Target: DNA-binding MarR family transcriptional regulator from Prosthecobacter, possibly a single domain of it: MNLQIEIIRILREAVGHPLLLSVLRAQVDVRVRPRPLKAVVDDALSNLSAKGYIIESPNELDDADPYYQLDEKGEAFAAKQRL

Starting binder, a nanobody numbered sequentially along its chain: EVQLQASGGGFVQPGGSLRLSCAASGYTYGRYRMGWFRQAPGKEREFVSAIILSVRPTTYYADSVKGRFTISRDNSKNTVYLQMNSLRAEDTATYYCAPVYVDDDEVVPSGYNYWGQGTQVTVSS

Predicted structure:
Amino acid sequence: MNLQIEIIRILREAVGHPLLLSVLRAQVDVRVRPRPLKAVVDDALSNLSAKGYIIESPNELDDADPYYQLDEKGEAFAAKQRL
Amino acid sequence: EVQLQASGGGFVQPGGSLRLSCAASGYTYGRYRMGWFRQAPGKEREFVSAIILSVRPTTYYADSVKGRFTISRDNSKNTVYLQMNSLRAEDTATYYCAPVYVDDDEVVPSGYNYWGQGTQVTVSS
């Protein structure tokens, strides 16, 4: 399934800048067809986070909209796959 | 290099409670999945508990501590806590915090340079 790869691609394209979760969701909604259900996106985010591909960090202005960026395994995967 | 500072250890009687804290310095503000490990003299380091940031935060516990220990996180302070209740003599150990990830349903530490000195917990009459 290309959803996890697309999440990694979106975060790679941010060039080391963390993205708000709201921004990441919007990018997925634009790029992925058919549009994935929110629960499917949430499963992918949780799996990628647990496995060390992405990491969440706090947004001091809004607890409900944290930041995401690639973590060590995500950076290595993106480089290997030339994303 | 990332440094993790575990604190809050001490001496406590069986049945007592302690709360450990893990604070990060340097580049670790909010970036790590965090876990607790412990090591008693002459024993191997063992997993205690972990919390993983995600849209659905997940907590993990070793069987030996389930129901007695609670891991939590304060994102505004970049701090992870381990609330230890109903302490027993076998909980006596040096406690360490470290970043973690999940590999084949097992919580494993990330990197080898994050351990710090730990905090001593001693449970004795």
């Amino acid at each position: 399934m290309n959803l996890q790869i697309e999440i990694i691609r979106i975060l790679r394209e941010a060039v080391g800048h963390p993205l708000l979760l709201s921004v990441l969701r919007a990018q997925v909604d634009v790029r992925v067809r058919p549009r994935p259900l929110k629960a499917v996106v949430d499963d992918a985010l949780s799996n990628l986070s647990a496995k060390g591909y992405i990491i969440e960090s706090p947004n001091e202005l809004d607890d409900a909209d944290p930041y995401y960026q690639l973590d060590e395994k995500g950076e290595a995967f993106a480089a290997k796959q030339r994303l | 290099e990332v440094q993790l500072q575990a604190s809050g250890g001490g001496f406590v009687q069986p049945g007592g409670s302690l709360r450990l804290s893990c604070a990060a310095s340097g580049y670790t503000y909010g970036r790590y999945r965090m876990g607790w490990f412990r090591q008693a003299p002459g024993k191997e380091r063992e997993f205690v508990s972990a919390i993983i940031l995600s849209v659905r935060p997940t907590t993990y516990y070793a069987d030996s501590v389930k129901g007695r220990f609670t891991i939590s996180r304060d994102n505004s302070k970049n701090t992870v806590y381990l609330q230890m209740n109903s302490l027993r003599a076998e909980d006596t150990a040096t406690y360490y915090c470290a970043p973690v990830y999940v590999d084949d349903d097992e919580v494993v530490p990330s990197g080898y340079n994050y351990w710090g000195q730990g905090t001593q917990v001693t449970v004795s009459s």

The structures, contacts and effects of each sequence change below are computed, inferred from how a structure prediction model rates the interface, and none has been measured.

## Design 1: R33E and I52E

Identify the impact of R33E plus I52E on the binding strength of this binder. In the starting design, Arg33 in CDR1 forms a salt bridge with target Asp71, hydrogen-bonds to the backbone of Ser49 and Ile54, and packs against Ala50. Ile52 in CDR2 also packs against Ala50.

Result: Predicted binding strength decreases, so the start remains the current lead. The model finds no dependable placement for either glutamate. A likely reason is charge: Glu33 would face Asp71 with like charge.

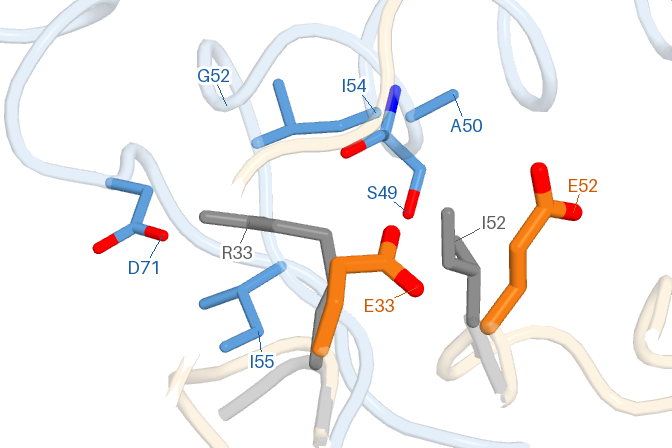
Close-up of R33E and I52E laid onto the earlier design's pose, with the old side chains gray, the new ones orange and target residues, including Ala50 and Asp71, blue. In every panel, a dashed line is a polar contact in that particular model; the discussion ignores those that don't recur across predictions.

## Design 2: I52R

Would I52R likely compromise the hold of the binder on the target? Ile52, in CDR2, packs its greasy side chain against target Ala50.

Result: Yes, the hold is predicted to weaken, and the current lead stands. Arg52 has no trustworthy position in the model. This swap is made alone, so the loss belongs to it; probably a charged side chain is a poor replacement for a hydrophobic one beside Ala50.

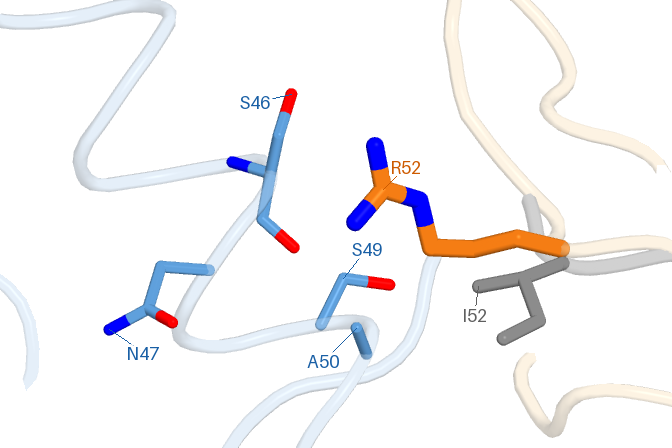
Close-up of I52R laid onto the earlier design's pose, with target residues Ser46, Asn47, Ser49 and Ala50.

## Design 3: R33S and R56N

Does the R33S, R56N variant weaken or strengthen the association of the binder with the target? Arg33 bridges to target Asp71 and also contacts Ser49, Ala50 and Ile54. Arg56, in CDR2, packs on Asp43 and forms a salt bridge with it.

Result: It weakens it, by prediction, and the lead is unchanged. Neither new residue is placed reliably. Both swaps remove a positive charge that had an acidic partner, which may explain the loss, though their shares can't be separated.

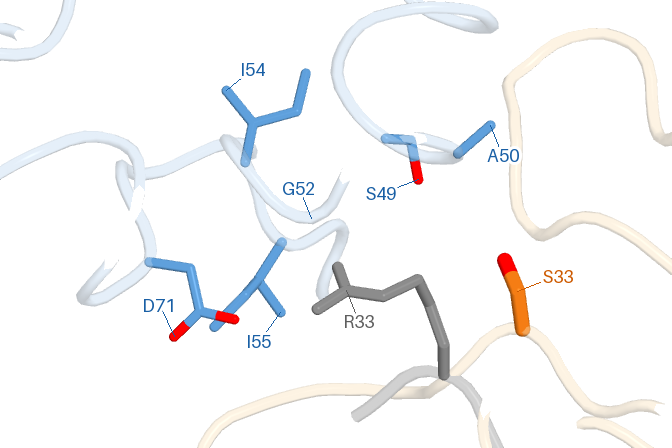
Close-up of R33S, with target residues Ser49, Ala50, Gly52, Ile54, Ile55 and Asp71.

## Design 4: S54R

How does S54R alter the way the binder recognises the target? Ser54, in CDR2, hydrogen-bonds to target Ser46.

Result: Predicted recognition worsens, and the current lead is kept. The model gives Arg54 no clear position. Arginine is much larger than serine, so crowding is a plausible cause.

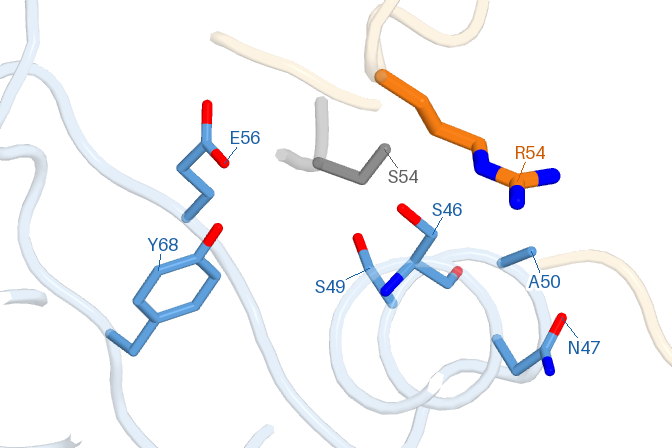
Close-up of S54R, with target residues including Ser46, Ser49, Glu56 and Tyr68.

## Design 5: Y29F, R31K, I52D and V55I

Is the combination of Y29F, R31K, I52D and V55I likely to strengthen binding? Tyr29 and Arg31, in CDR1, only graze the target, near Ser57 and Pro58 and near Ile55 and Glu56 respectively. In CDR2, Ile52 packs on Ala50, while Val55 packs on Leu21, Asp42 and Leu45 and its backbone hydrogen-bonds to Tyr68.

Result: No, it is predicted to weaken it, and the lead stays. None of the four new residues has a well-defined place. Putting a charge at 52 probably hurts, as I52R suggests, but the other swaps can't be judged separately.

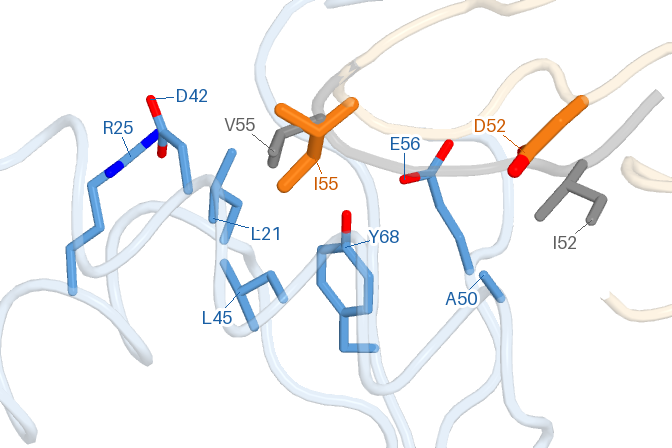
Close-up of V55I and I52D, with target residues including Leu21, Asp42, Leu45, Ala50 and Tyr68.

## Design 6: Y29F and R56F

If Y29F and R56F were made, would you call the result a stronger or weaker binder? Tyr29 lightly touches target Ser57 and Pro58; Arg56 has its salt bridge with Asp43.

Result: Weaker, by prediction; the lead holds. Neither phenylalanine settles convincingly. Phe56 has no charge to offer Asp43, a likely contributor, although Y29F came along with it.

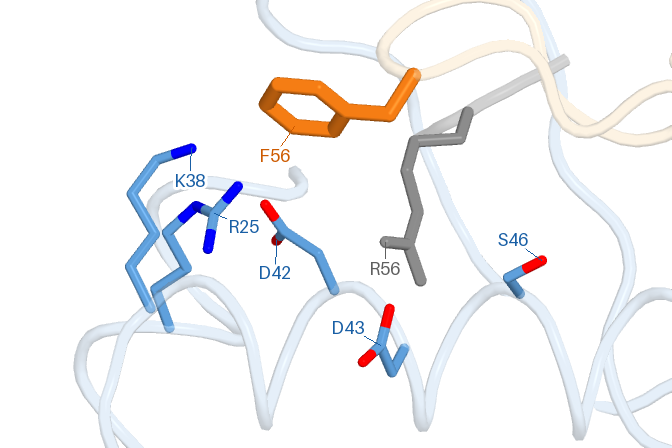
Close-up of R56F, with target residues Arg25, Lys38, Asp42, Asp43 and Ser46.

## Design 7: G30K, S54G, Y101W and V102I

Identify the impact of G30K, S54G, Y101W and V102I on the binding strength of this binder. Gly30, in CDR1, skims target residues 55 to 58. Ser54 hydrogen-bonds to Ser46. In CDR3, Tyr101 packs on Lys51, and Val102 packs on Ala50 and pairs with it backbone to backbone.

Result: Predicted binding strength increases, and this becomes the current lead. Lys30 packs on Ile55 and forms a salt bridge with Asp71. Trp101 reaches Lys51, Gly52, Glu72 and Lys73. Ile102 keeps Val102's contacts, while Gly54 loses the bond to Ser46. The added charge pair and larger aromatic surface plausibly help, but no single swap can claim the gain.

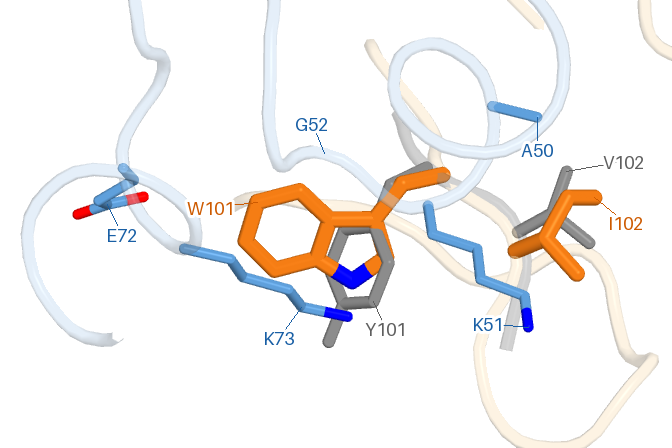
Close-up of Y101W and V102I, with target residues Ala50, Lys51, Gly52, Glu72 and Lys73.

## Design 8: L53Y

Would L53Y likely compromise the hold of the binder on the target? Leu53, in CDR2, makes only slight contact with target Ser49.

Result: Yes, the hold is predicted to loosen, and the lead from Design 7 stays. Tyr53 isn't placed with confidence. So little contact was at stake that the contacts alone don't explain the drop.

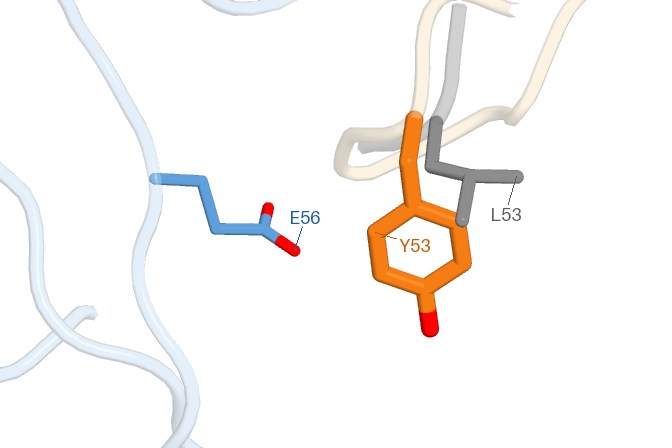
Close-up of L53Y, with target residue Glu56.

## Design 9: R33K, I52L, G54E and W101F

Does the R33K, I52L, G54E, W101F variant weaken or strengthen the association of the binder with the target? Arg33 holds Asp71 and its neighbours, Ile52 packs on Ala50, Gly54 brushes Glu56 and Tyr68, and Trp101 covers Lys51, Gly52, Glu72 and Lys73.

Result: It weakens it greatly, by prediction, and the lead is retained. All four new side chains lack a credible position. Glu54 would bring negative charge near Glu56, one possible cause among four inseparable swaps.

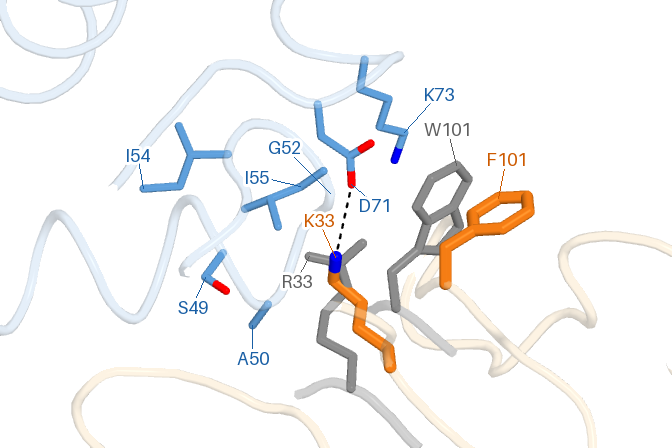
Close-up of R33K and W101F, with target residues including Ser49, Ala50, Ile54, Asp71 and Lys73.

## Design 10: Y29Q and V55A

How do Y29Q and V55A alter the way the binder recognises the target? Tyr29 lightly touches target Ile55 and Glu56. Val55 packs on Leu21, Asp42 and Leu45.

Result: Predicted recognition worsens, so the lead doesn't change. Gln29 keeps no lasting contact, and Ala55 merely grazes Glu56. Arg31 gains a salt bridge with Glu56, evidently not enough to compensate. Alanine's smaller side chain probably gives up the packing on Leu21 and Leu45, though Y29Q may share the blame.

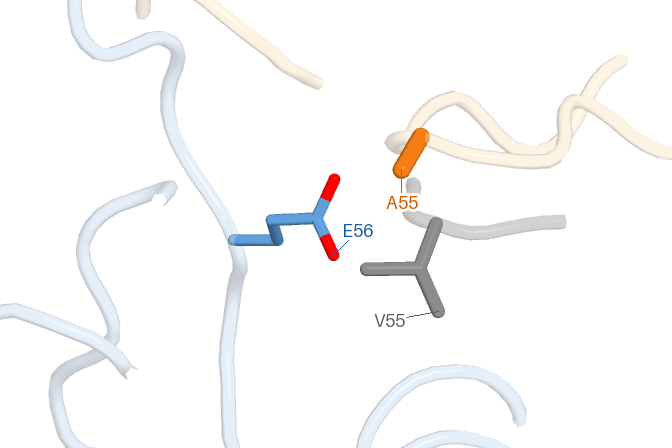
Close-up of V55A, with the old binder laid onto the new pose and target residue Glu56.

## Design 11: Y32G

Is Y32G likely to strengthen binding? Tyr32, in CDR1, packs on target Glu56.

Result: Yes, it is predicted to, and this design takes over as the current lead. Gly32 only skims Ile55 and Glu56, but Arg33 now packs on Ile55 as well. Removing the bulky ring may give its neighbour room.

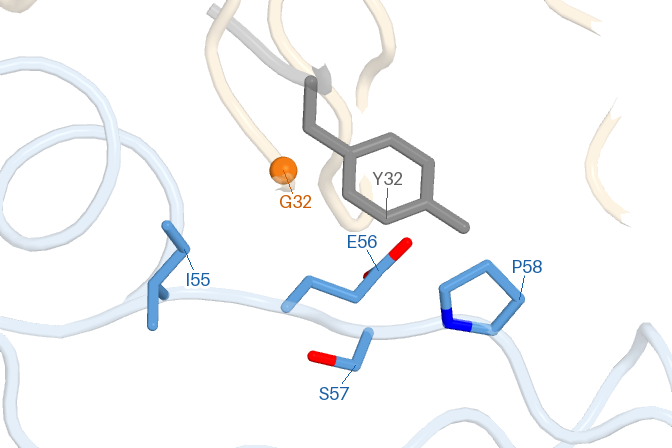
Close-up of Y32G, with target residues Ile55, Glu56, Ser57 and Pro58.

## Design 12: L53Y and D103E

If L53Y and D103E were made, would you call the result a stronger or weaker binder? In this lead, Leu53 packs on target Glu56 and Pro58. Asp103, in CDR3, has no steady contact.

Result: Stronger, by prediction, and it becomes the current lead. Glu103 forms a salt bridge with Lys73, perhaps because glutamate is longer than aspartate. Tyr53 itself touches Ser49 and Glu56 only lightly, but framework Arg73 now bridges to Glu56 and packs on Pro58. L53Y failed alone in an earlier lead; here the background differs and D103E accompanies it, so its own contribution is unclear.

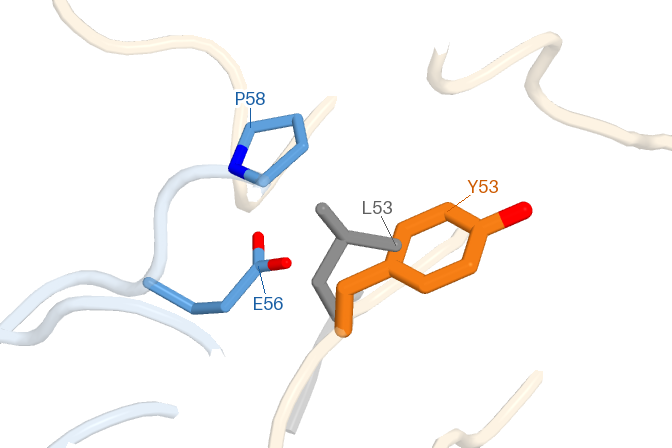
Close-up of L53Y, with target residues Glu56 and Pro58.

## Design 13: G32W and E103Y

Identify the impact of G32W and E103Y on the binding strength of this binder. Gly32 skims target Ile55 and Glu56; Glu103 is bridged to Lys73.

Result: Predicted binding strength decreases sharply, and the lead is untouched. Neither aromatic residue finds a dependable position. Bulk returning at 32 and the loss of Glu103's charge are both plausible causes, and they can't be told apart.

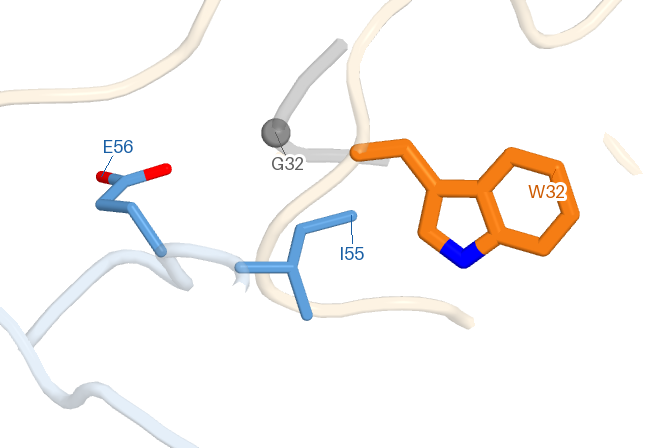
Close-up of G32W laid onto the earlier design's pose, with target residues Ile55 and Glu56.

## Design 14: R33Y

Would R33Y likely compromise the hold of the binder on the target? Arg33 bridges to target Asp71, hydrogen-bonds to the backbone of Ser49 and Ile54, and packs on Ala50 and Ile55.

Result: Yes, severely, by prediction; the lead remains. Tyr33 isn't reliably placed. As the only swap, it bears the whole loss, probably because tyrosine lacks the positive charge that pairs with Asp71.

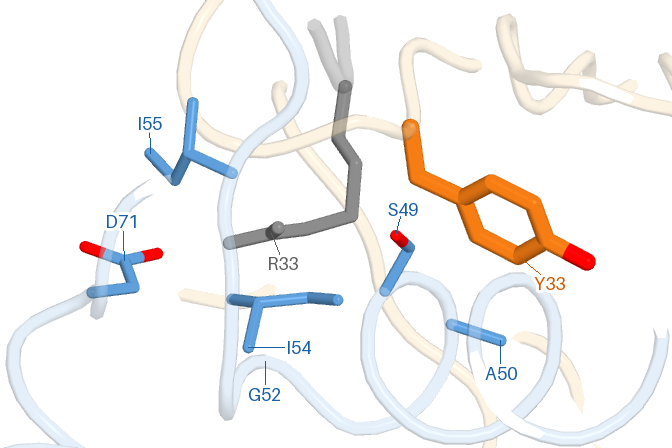
Close-up of R33Y, with target residues Ser49, Ala50, Gly52, Ile54, Ile55 and Asp71.

## Design 15: Y53N

Does the Y53N variant weaken or strengthen the association of the binder with the target? Tyr53 lightly touches target Ser49 and Glu56.

Result: It weakens it, by prediction, and the lead is kept. Asn53 touches the same two residues, but Arg73 loses Glu56 and Pro58, and Arg33 loses its packing on Ile55. The cost therefore seems to fall on neighbouring side chains, perhaps because asparagine is smaller and lacks an aromatic ring.

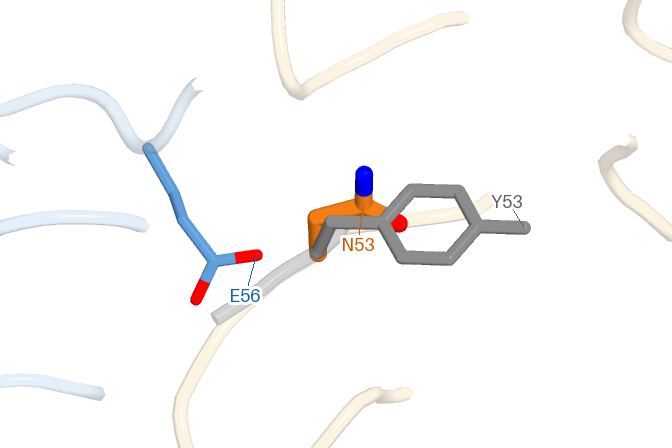
Close-up of Y53N, with target residue Glu56.

## Design 16: R33F, V55Y, W101L and I102T

How do R33F, V55Y, W101L and I102T alter the way the binder recognises the target? Arg33 serves Asp71 and its surroundings, Val55 packs on Leu21, Asp42 and Leu45, Trp101 spans Lys51 to Lys73, and Ile102 packs on Ala50.

Result: Predicted recognition worsens dramatically, and the lead stays. None of the replacements is confidently positioned. Phe33 cannot form a salt bridge with Asp71, a likely part of the damage, but the swaps aren't separable.

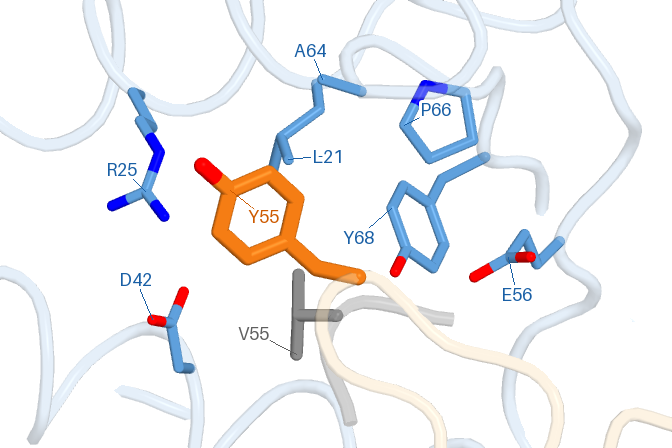
Close-up of V55Y, with target residues including Leu21, Asp42, Glu56, Pro66 and Tyr68.

## Design 17: P57V and G111S

Is P57V together with G111S likely to strengthen binding? Pro57, in CDR2, and Gly111, in CDR3, have no steady contact with the target.

Result: Yes, it is predicted to, and this design becomes the current lead. Val57 and Ser111 still make no steady contact. Nearby Arg56 gains a hydrogen bond to Ser46 but loses its packing on Asp42. Those small shifts don't clearly explain the gain.

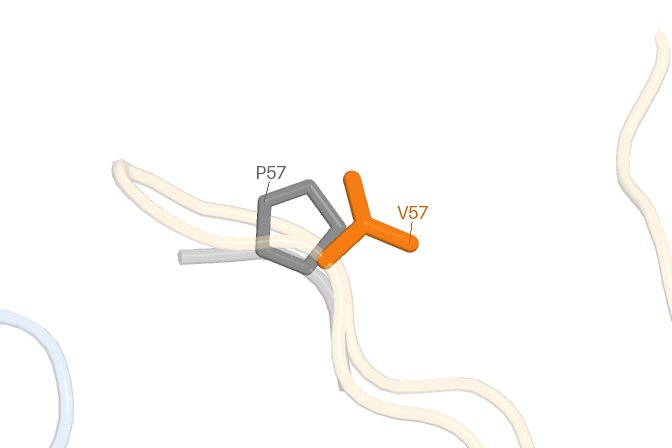
Close-up of P57V, with no target residue close enough to be drawn.

## The best design

The last lead is the best overall, predicted to be far stronger than the start: EVQLQASGGGFVQPGGSLRLSCAASGYTYKRGRMGWFRQAPGKEREFVSAIIYGVRVTTYYADSVKGRFTISRDNSKNTVYLQMNSLRAEDTATYYCAPVWIEDDEVVPSSYNYWGQGTQVTVSS

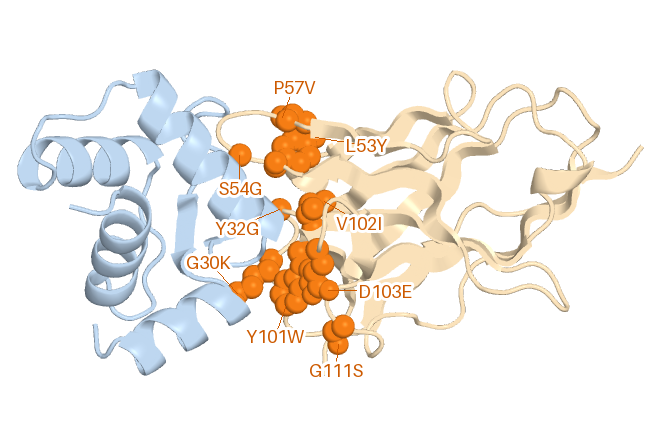
The whole final complex, with the target pale blue, the binder pale orange and the side chains that differ from the start as orange spheres.

## What this target wants from a binder

The predictions favor arginine at 33, reaching Asp71 and the backbone of Ser49 and Ile54. Every replacement tried there fares worse, and tyrosine does so alone. Arginine at 56 suits Asp43; asparagine and phenylalanine fail there, though always in company.

Beside Ala50, position 52 favors a hydrophobic side chain: arginine alone is harmful. Position 55 seems to want valine's modest size against Leu21 and Leu45, but its alternatives were tested only in combinations.

Small residues look best at 32 and 54. Glycine at 32 helps by itself, and arginine at 54 hurts by itself. Tyrosine at 53 is favored over asparagine in the later background, but it did not help in an earlier one.

Lysine at 30, tryptophan at 101 and isoleucine at 102 arrived together, and glutamate at 103 arrived with Tyr53, so their separate values remain open. Their contacts suggest positive charge near Asp71, a broad aromatic surface over Lys51 and Lys73, and negative charge near Lys73.

The predictions advise against removing the arginines that face the target's acidic residues, placing charge at 52, or adding bulk at 32 or 54.